Design review of an antibody Fv against a MoaD/ThiS family protein

The surface this antibody covers on its target, a MoaD/ThiS family protein from Alphaproteobacteria, is largely hydrophobic. A loop tryptophan lies beside strands that present a phenylalanine and a leucine, and the patch is bordered by a helix, a glutamate and the C-terminal tail. All structures and binding effects described here are model predictions, and experiments might show otherwise.

Target sequence: MVEVTLWGSLAALAGGKSKVEIEAKDIRELFRKLAEQYPGLEPLIEKGIAVAIDGTIYRDTWSKELPQGAEIFLLPRLAGG

Starting Fv: VH: QVQLQESGPGLVKPSETLSLTCTVSGFSVSSYHLHWVRQAPGKGLEWLGVIFSKNLAIYNTPFTSRLTISVDTSKNQFSLKLSSVTAADTAVYYCARYDGGAIDHWGQGTLVTVSS VL: EIVLTQSPDFQSVTPKEKVTITCRASQSIDIFLHWYQQKPDQSPKLLIKHASELMSGIPSRFSGSGSGTDFTLTINSLEAEDAATYYCQQTYGSEFTFGQGTKLEIK

This is the structural model for those sequences.
Amino acid sequence: MVEVTLWGSLAALAGGKSKVEIEAKDIRELFRKLAEQYPGLEPLIEKGIAVAIDGTIYRDTWSKELPQGAEIFLLPRLAGG
Amino acid sequence: QVQLQESGPGLVKPSETLSLTCTVSGFSVSSYHLHWVRQAPGKGLEWLGVIFSKNLAIYNTPFTSRLTISVDTSKNQFSLKLSSVTAADTAVYYCARYDGGAIDHWGQGTLVTVSS
Amino acid sequence: EIVLTQSPDFQSVTPKEKVTITCRASQSIDIFLHWYQQKPDQSPKLLIKHASELMSGIPSRFSGSGSGTDFTLTINSLEAEDAATYYCQQTYGSEFTFGQGTKLEIK
């Protein structure tokens, strides 16, 4: 079980919740479960959501494991365009 | 009652580091995402960055190389350091609280002048 | 970067008139647009959250509307105390941005 904080517009697409708890071992499982619970997030997940884990930002590494007690933030992708 | 108050030197020499502290009351710095915003004299508001935790802050892109925001939960404070300042960094600096939707509380601001 | 462009930059207005200020975003920001009032020598004050939600304690003459890229702040019957600079701000992206501001003065 990990607690994930949703930044910016992501919270509104998760039913207005800025924090959610999800049982997930890695980013891939986290995104799958988030899309199941909050279908509005699926397009943003496909475009890329950055995941900060204990201060380190992962953009395209979905196999990255989510340590127990980790501080996890989901950030909207800042488009370079 | 929610209050934020900026403190620090009002005068900083060019090329040096501007350092400010925001002391908060009525809430814990660990319970909210905390922001710095500045305003040059006669100009508009400029968002500088936010701190989520001691491990994560996000900065306005032009400031990424010069700006550090940090938090001290034991003192209920968070701070700003802006390195290599020039006259363009002269501004009123505000600390502010984000309520999950918008910035709902602002400090009163402190003027920092960068001058020889 | 999400750019917010306000219009007009400045307006001199007569009390009791209706005032409209616009904010245009460089990309869709849904409803994640907020309005602030800043009187001279004061900190900004949040007026409207999420495009149209009037904050507690703000007079009902203030209203906001819009979504996507075009947003409007309306003051239905201007009072002298409303002379201030107004800023829009977006919270859609990871980096927040403000519009350049609209200064209202009383004739």
């Amino acid at each position: 079980m990990v607690e994930v904080t949703l930044w910016g517009s992501l919270a509104a697409l998760a039913g207005g919740k800025s924090k959610v708890e999800i049982e997930a071992k890695d980013i891939r499982e986290l995104f799958r479960k988030l899309a199941e619970q909050y279908p509005g997030l699926e397009p943003l997940i496909e475009k890329g959501i950055a995941v900060a884990i204990d201060g380190t930002i992962y953009r395209d590494t979905w196999s990255k494991e989510l340590p127990q007690g980790a501080e996890i933030f989901l950030l909207p992708r800042l488009a370079g365009g | 009652q929610v209050q934020l108050q900026e403190s620090g030197p009002g005068l900083v020499k060019p090329s040096e580091t501007l350092s400010l502290t925001c002391t908060v009351s009525g809430f814990s710095v660990s319970s909210y995402h905390l922001h710095w915003v500045r305003q040059a004299p006669g100009k508009g508001l400029e968002w500088l960055g936010v701190i989520f935790s001691k491990n994560l802050a996000i900065y306005n892109t032009p400031f990424t190389s010069r700006l550090t925001i940090s938090v001290d939960t034991s003192k209920n404070q968070f701070s700003l350091k802006l390195s290599s300042v020039t006259a363009a960094d002269t501004a009123v600096y505000y600390c502010a609280r984000y309520d999950g939707g918008a910035i709902d509380h602002w400090g009163q601001g402190t003027l920092v002048t960068v001058s020889s | 970067e999400i750019v917010l462009t306000q219009s007009p930059d400045f307006q001199s207005v007569t009390p009791k008139e209706k005032v409209t200020i616009t904010c245009r975003a460089s990309q869709s920001i849904d409803i994640f647009l907020h309005w602030y009032q800043q009187k001279p020598d004061q900190s900004p004050k949040l007026l409207i959250k999420h495009a149209s939600e009037l904050m507690s304690g703000i007079p009902s003459r203030f209203s906001g509307s819009g979504s996507g890229t075009d947003f409007t702040l309306t003051i239905n019957s201007l009072e002298a105390e409303d002379a201030a600079t107004y800023y829009c701000q977006q919270t859609y992206g990871s980096e927040f941005t403000f519009g350049q501001g609209t200064k209202l003065e009383i004739k």

Numbering is sequential along each chain and follows no antibody scheme. At the start, heavy His33, His35, Val50, Phe52 and Tyr98 surround target Trp7 together with light Phe96. Heavy CDR-H2 also covers the target's strands at Ala52, Phe73 and Leu75 and hydrogen bonds to its Glu71. The light chain meets the target's helix at Ser9 and Ala12 and its tail at Pro76 and Leu78.

Round 1 makes heavy L56M/light Y92Q, likely a poorer binder than the starting design. Heavy Leu56 rests on target Ala52 and Phe73, while light Tyr92 lies against target Ser9 and forms a backbone hydrogen bond to it. The variant cannot be placed reliably on the target, so the cause is unclear. The start remains the incumbent.

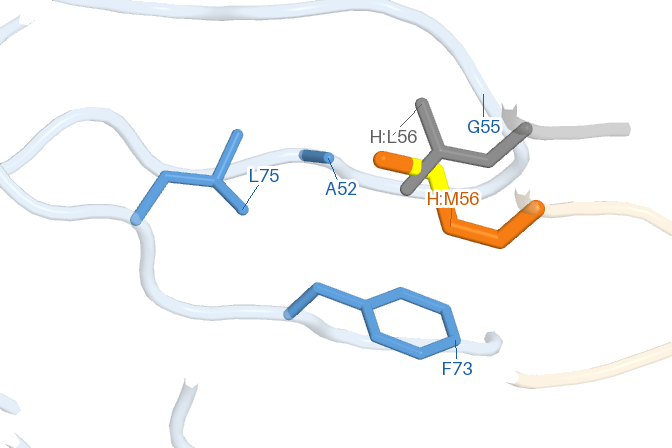
Heavy L56M is shown near target Ala52, Gly55, Phe73 and Leu75, with the old side chain gray, the new one orange and the target's residues blue. Dashes in these pictures mark polar contacts in a single prediction; the text goes by what most predictions agree on, which may be fewer bonds.

Round 2 tries heavy F52L, and the computed verdict is strongly beneficial. Leucine keeps this CDR-H2 position in contact with target Trp7 and Phe73. New packing appears elsewhere: heavy Ser53 on target Phe73, heavy Ile58 on target Trp7, and light Ser94 on target Pro76. A smaller hydrophobic side chain probably fits better against the two aromatic rings and lets its neighbours settle closer. This variant becomes the incumbent.

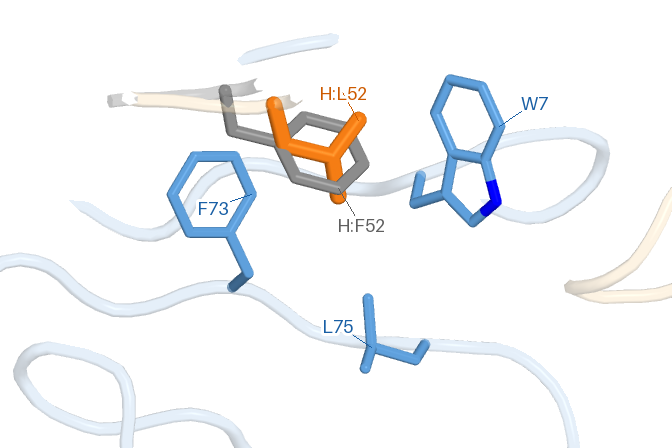
Heavy F52L is shown with target Trp7, Phe73 and Leu75.

In round 3, the Fv with heavy S53K/light F96W should bind far less avidly than the incumbent. Heavy Lys53 replaces serine's hydrogen bond to target Glu71 with a salt bridge, and light Trp96 touches target Trp7 as phenylalanine does. These contacts do not explain the loss, although either larger side chain may be hard to accommodate.

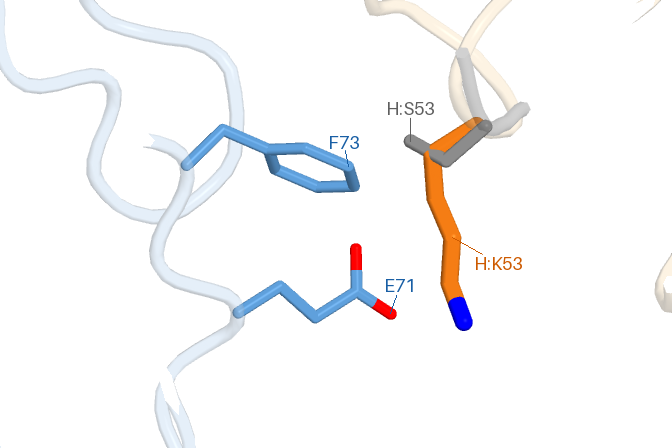
Heavy S53K is shown with target Glu71 and Phe73.

Round 4 brings heavy S53T/light D30S, and predicted binding moves downward. Heavy Thr53 retains the hydrogen bond to target Glu71 and packs against both that residue and target Phe73. Light position 30, in CDR-L1, has no consistent target contact in either form. No lost interaction accounts for the result.

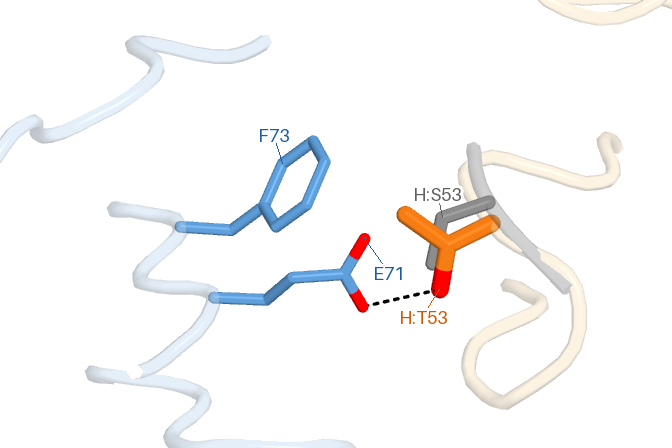
Heavy S53T is shown with target Glu71 and Phe73.

Round 5, light Y92H/G93F, is predicted to reduce affinity. In CDR-L3, light His92 loses the backbone hydrogen bond to target Ser9 and only grazes the surface. Light Phe93 reaches target Arg77, and heavy Leu56 gains target Gly55. The pair may shift the loop at a cost that the new packing does not repay.

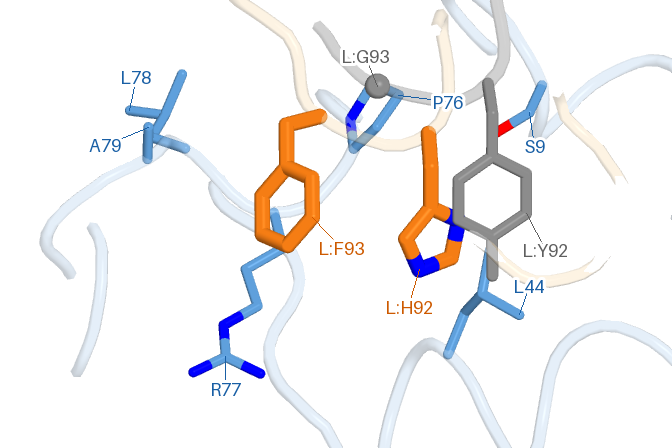
Light Y92H/G93F is shown with target Ser9, Leu44, Pro76 and Arg77.

Round 6 makes heavy L56M/I58D, likely a much poorer binder than the incumbent. Beforehand, heavy Leu56 covers target Ala52, Ile57 and Phe73, and heavy Ile58 covers target Trp7 and Leu75. The variant has no dependable bound structure. A carboxylate would be costly to bury on this nonpolar surface, but its effect cannot be separated from the methionine's.

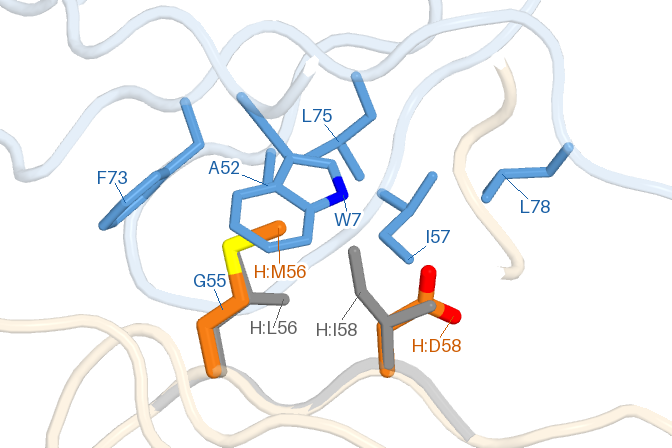
Heavy L56M/I58D is laid onto the incumbent's pose near target Trp7, Ala52, Ile57, Phe73 and Leu75.

Round 7 tries heavy L56P/light F32Y, and the computed verdict is strongly detrimental. In the incumbent, heavy Leu56 lies on the strands and light Phe32 on target Ala12 and Ser9 in the helix. The variant's placement is too uncertain to assign contacts. Proline could shorten the reach of CDR-H2 and restrict its backbone, while tyrosine brings a polar group toward the helix.

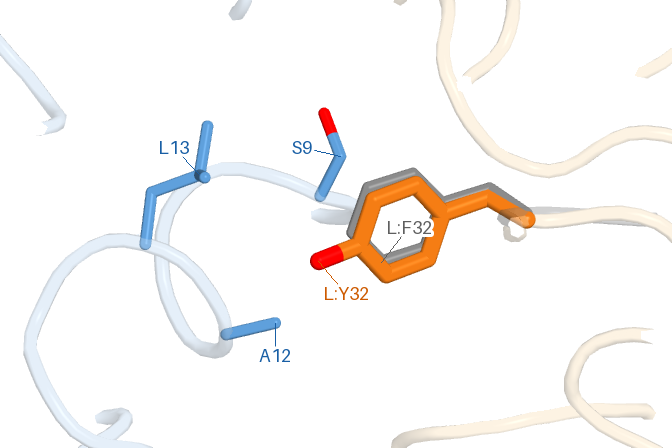
Light F32Y is laid onto the incumbent's pose near target Ser9, Ala12 and Leu13.

Round 8 brings heavy Y98R/light Y92F, and predicted binding falls sharply. Heavy Arg98, in CDR-H3, still touches target Trp7. Light Phe92 keeps the backbone hydrogen bond to target Ser9 and adds packing there. Trading an aromatic ring for a charge beside the tryptophan is a plausible cause, though neither substitution is tested alone.

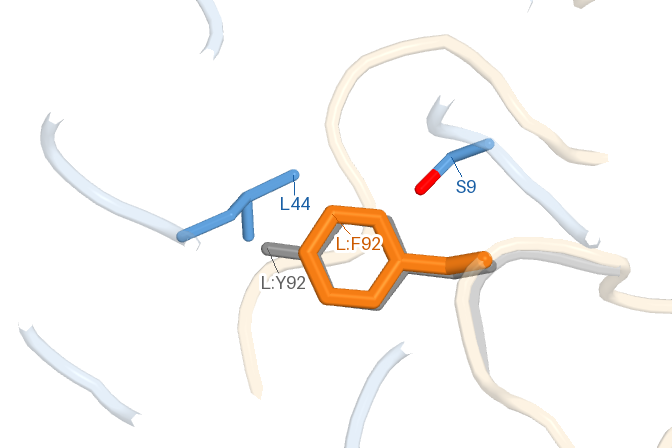
Light Y92F is shown with target Ser9 and Leu44.

Round 9, heavy V50D, is predicted to reduce affinity greatly. Heavy Val50 sits against target Trp7, and with aspartate no reliable complex emerges. The loss belongs to this one substitution, probably because a charged group must shed its water to lie against the indole ring.

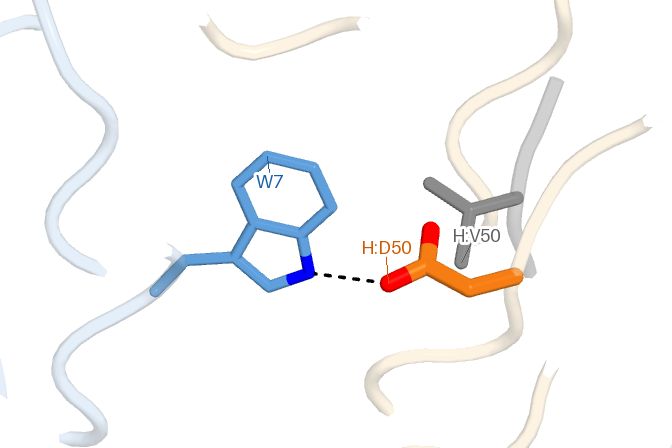
Heavy V50D is shown with target Trp7.

Round 10 makes light F32Y alone, likely a poorer binder than the incumbent. The ring still meets target Ser9 and Ala12, and heavy Leu56 gains target Gly55, so the contacts show no clear defect. The hydroxyl may be partly buried without a partner. The larger loss in round 7 suggests that the proline there carries its own cost.

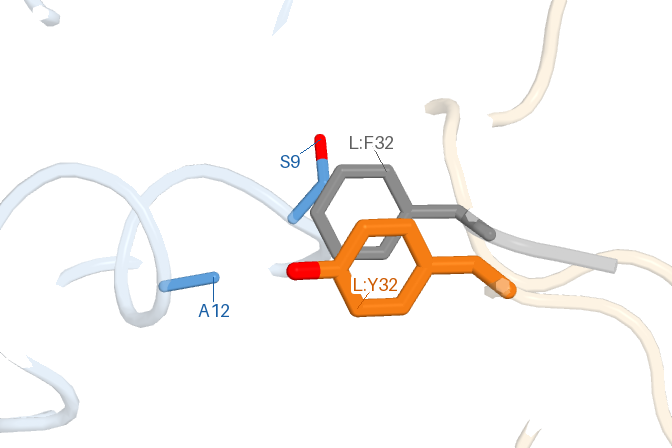
Light F32Y is shown with target Ser9 and Ala12.

Round 11 tries light G93L/E95Y, and the computed verdict is beneficial. Light Glu95 only brushes target Ala79 in the incumbent, whereas tyrosine lies against target Leu78 and Ala79. Light Leu93, like the glycine, makes only glancing contact. Heavy Tyr98 gains target Gly8 and light Tyr92 gains target Lys47, while target Trp7 loses its packing with heavy Ile58 and its backbone hydrogen bond with light Ser94. Better cover of the nonpolar tail residues may explain the gain, but the credit belongs to the pair, and both enter the incumbent.

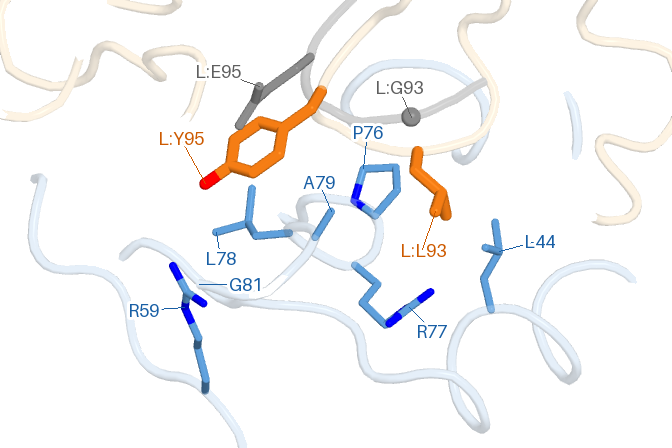
Light G93L/E95Y is shown with target Leu44, Pro76, Arg77, Leu78 and Ala79.

In round 12, the Fv with light Q27D/F32Y should bind less avidly than the incumbent. Light Asp27 forms a salt bridge with target Arg77, and light Thr91 and Tyr92 gain backbone hydrogen bonds to target Ser9. However, light Tyr32 lacks phenylalanine's contact with target Leu13, and the recent packing on target Gly8 and Lys47 disappears. The result agrees with round 10 and leaves the aspartate's own effect unknown.

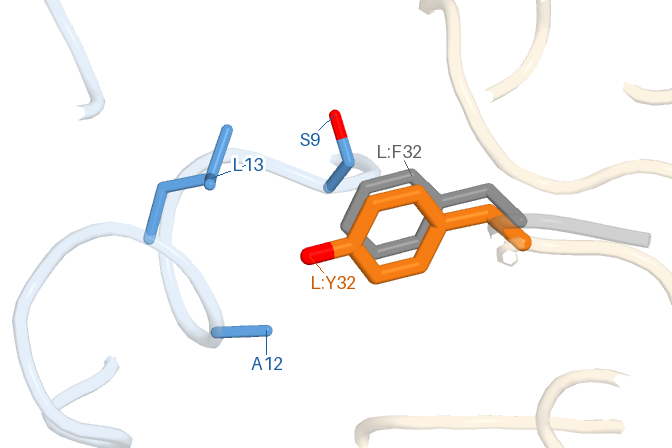
Light F32Y is shown with target Ser9, Ala12 and Leu13.

Round 13 brings heavy S53G/light F96L, and predicted binding drops steeply. Heavy Gly53 has no hydroxyl to offer target Glu71 and only skims target Phe73. Light Leu96 fails to keep the ring's contact with target Trp7. Each substitution removes an interaction, so both may contribute.

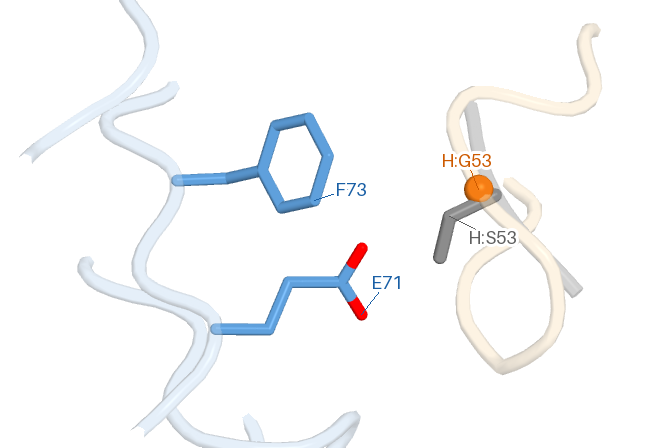
Heavy S53G is shown with target Glu71 and Phe73.

Round 14, heavy I58V/light S94M, is predicted to be strongly affinity-reducing. Heavy Ile58 rests on target Leu75 and Leu78, while the shorter valine scarcely reaches the former. Light Met94 contacts target Trp7, Leu75 and Arg77, but the serine's side-chain hydrogen bond to the backbone of target Pro76 gives way to one between backbones. Light Tyr92 also loses target Lys47. Methionine's bulk may displace CDR-L3, though the valine could share the blame.

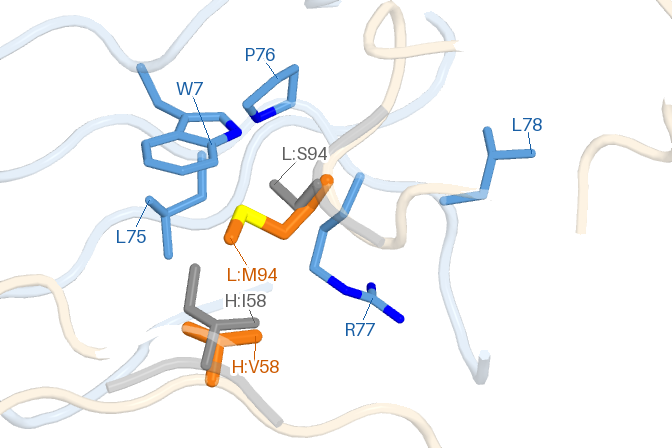
Heavy I58V/light S94M is shown with target Trp7, Leu75, Pro76, Arg77 and Leu78.

Round 15 makes heavy H33Y/I58L, likely a better binder than the incumbent. In CDR-H1, heavy Tyr33 spans target Trp7 and Phe73, where histidine meets only the tryptophan. Heavy Leu58 keeps target Leu75 and exchanges target Leu78 for Trp7. Heavy Leu56 gains target Gly55, and light Ser94 recovers its backbone hydrogen bond to target Trp7. Together the substitutions appear to enclose the aromatic patch more fully, and both are carried forward.

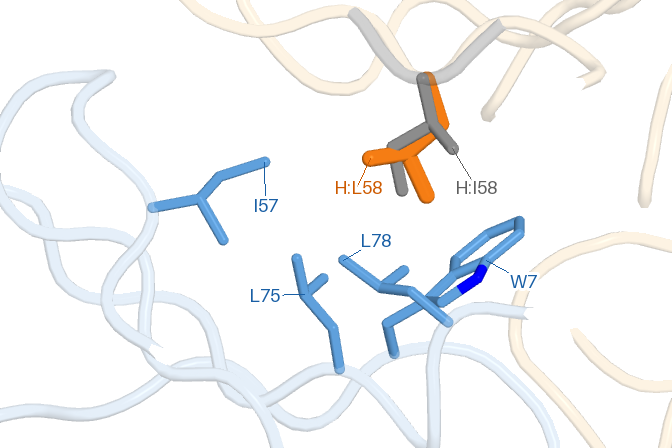
Heavy I58L is shown with target Trp7, Ile57, Leu75 and Leu78.

Round 16 tries heavy L58Y/light F96I, and the computed verdict is strongly detrimental. Heavy Tyr58 adds a hydrogen bond to target Trp7 and packing on target Leu78, but light Ile96 loses hold of the tryptophan. Light Ser94 moves its backbone hydrogen bond from target Trp7 to Pro76, and light Leu93 gains target Arg77. As in round 13, losing the ring at light position 96 may be costly, though crowding by the tyrosine is also possible.

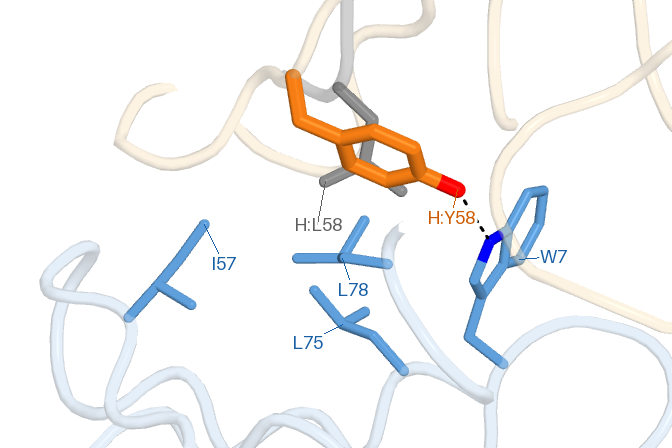
Heavy L58Y is shown with target Trp7, Ile57, Leu75 and Leu78.

In round 17, the Fv with heavy L58V/light Y95T should bind about as avidly as the incumbent. Heavy Val58 keeps target Leu75 but loses Trp7, and light Thr95 only grazes target Leu78. Packing on target Gly55 and Lys47 also goes. New backbone hydrogen bonds from light Thr91 and Tyr92 to target Ser9 may compensate. Valine's acceptability here points toward the methionine as the larger problem in round 14, although the backgrounds differ. The incumbent stays.

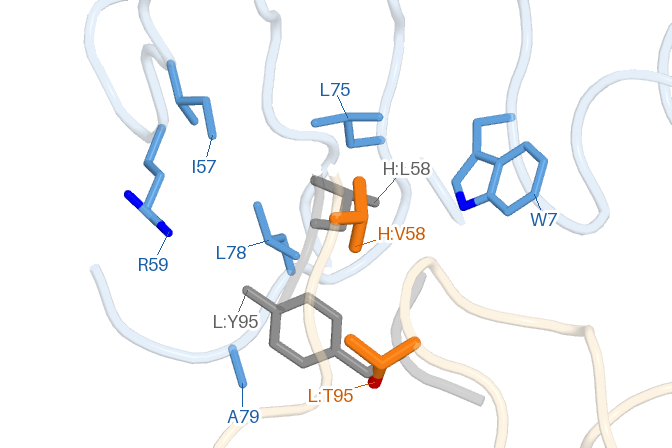
Heavy L58V/light Y95T is shown with target Trp7, Leu75, Leu78 and Ala79.

The best design overall is that of round 15, carrying heavy H33Y/F52L/I58L and light G93L/E95Y. It is predicted to bind far better than the start, and its interface is modelled with confidence.

Final Fv: VH: QVQLQESGPGLVKPSETLSLTCTVSGFSVSSYYLHWVRQAPGKGLEWLGVILSKNLALYNTPFTSRLTISVDTSKNQFSLKLSSVTAADTAVYYCARYDGGAIDHWGQGTLVTVSS VL: EIVLTQSPDFQSVTPKEKVTITCRASQSIDIFLHWYQQKPDQSPKLLIKHASELMSGIPSRFSGSGSGTDFTLTINSLEAEDAATYYCQQTYLSYFTFGQGTKLEIK

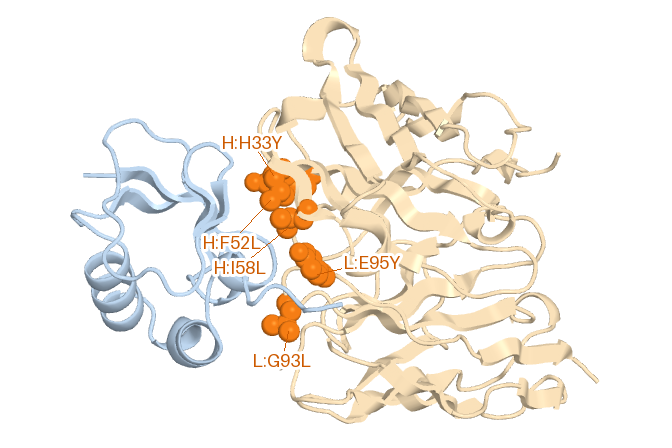
The whole final complex is shown with the target pale blue, the binder pale orange and the side chains that differ from the start as orange spheres.

The predictions favor a close, largely hydrophobic enclosure of target Trp7 and Phe73. Heavy Tyr33, His35, Val50, Leu52, Leu58 and Tyr98 supply it with light Phe96, while heavy Leu56 covers the adjoining strands. The clearest preferences, each tested alone, are leucine over phenylalanine at heavy 52, valine over aspartate at heavy 50, and phenylalanine over tyrosine at light 32 against the helix. Paired substitutions suggest keeping small hydrogen-bonding serines at heavy 53 and light 94, facing target Glu71 and Pro76 respectively. Light Tyr92 holds a backbone hydrogen bond to target Ser9. Light Leu93 and Tyr95 are favored together near the tail, although that tyrosine does not appear essential.

The predictions argue against charges beside the tryptophan at heavy 50, 58 or 98, against methionine or proline at heavy 56, and against replacing light Phe96 with a larger ring or an aliphatic side chain, with most of this evidence coming from pairs. Neither variant that adds a salt bridge at the rim is predicted to bind better. What this surface appears to reward is nonpolar side chains of well-matched size around its tryptophan.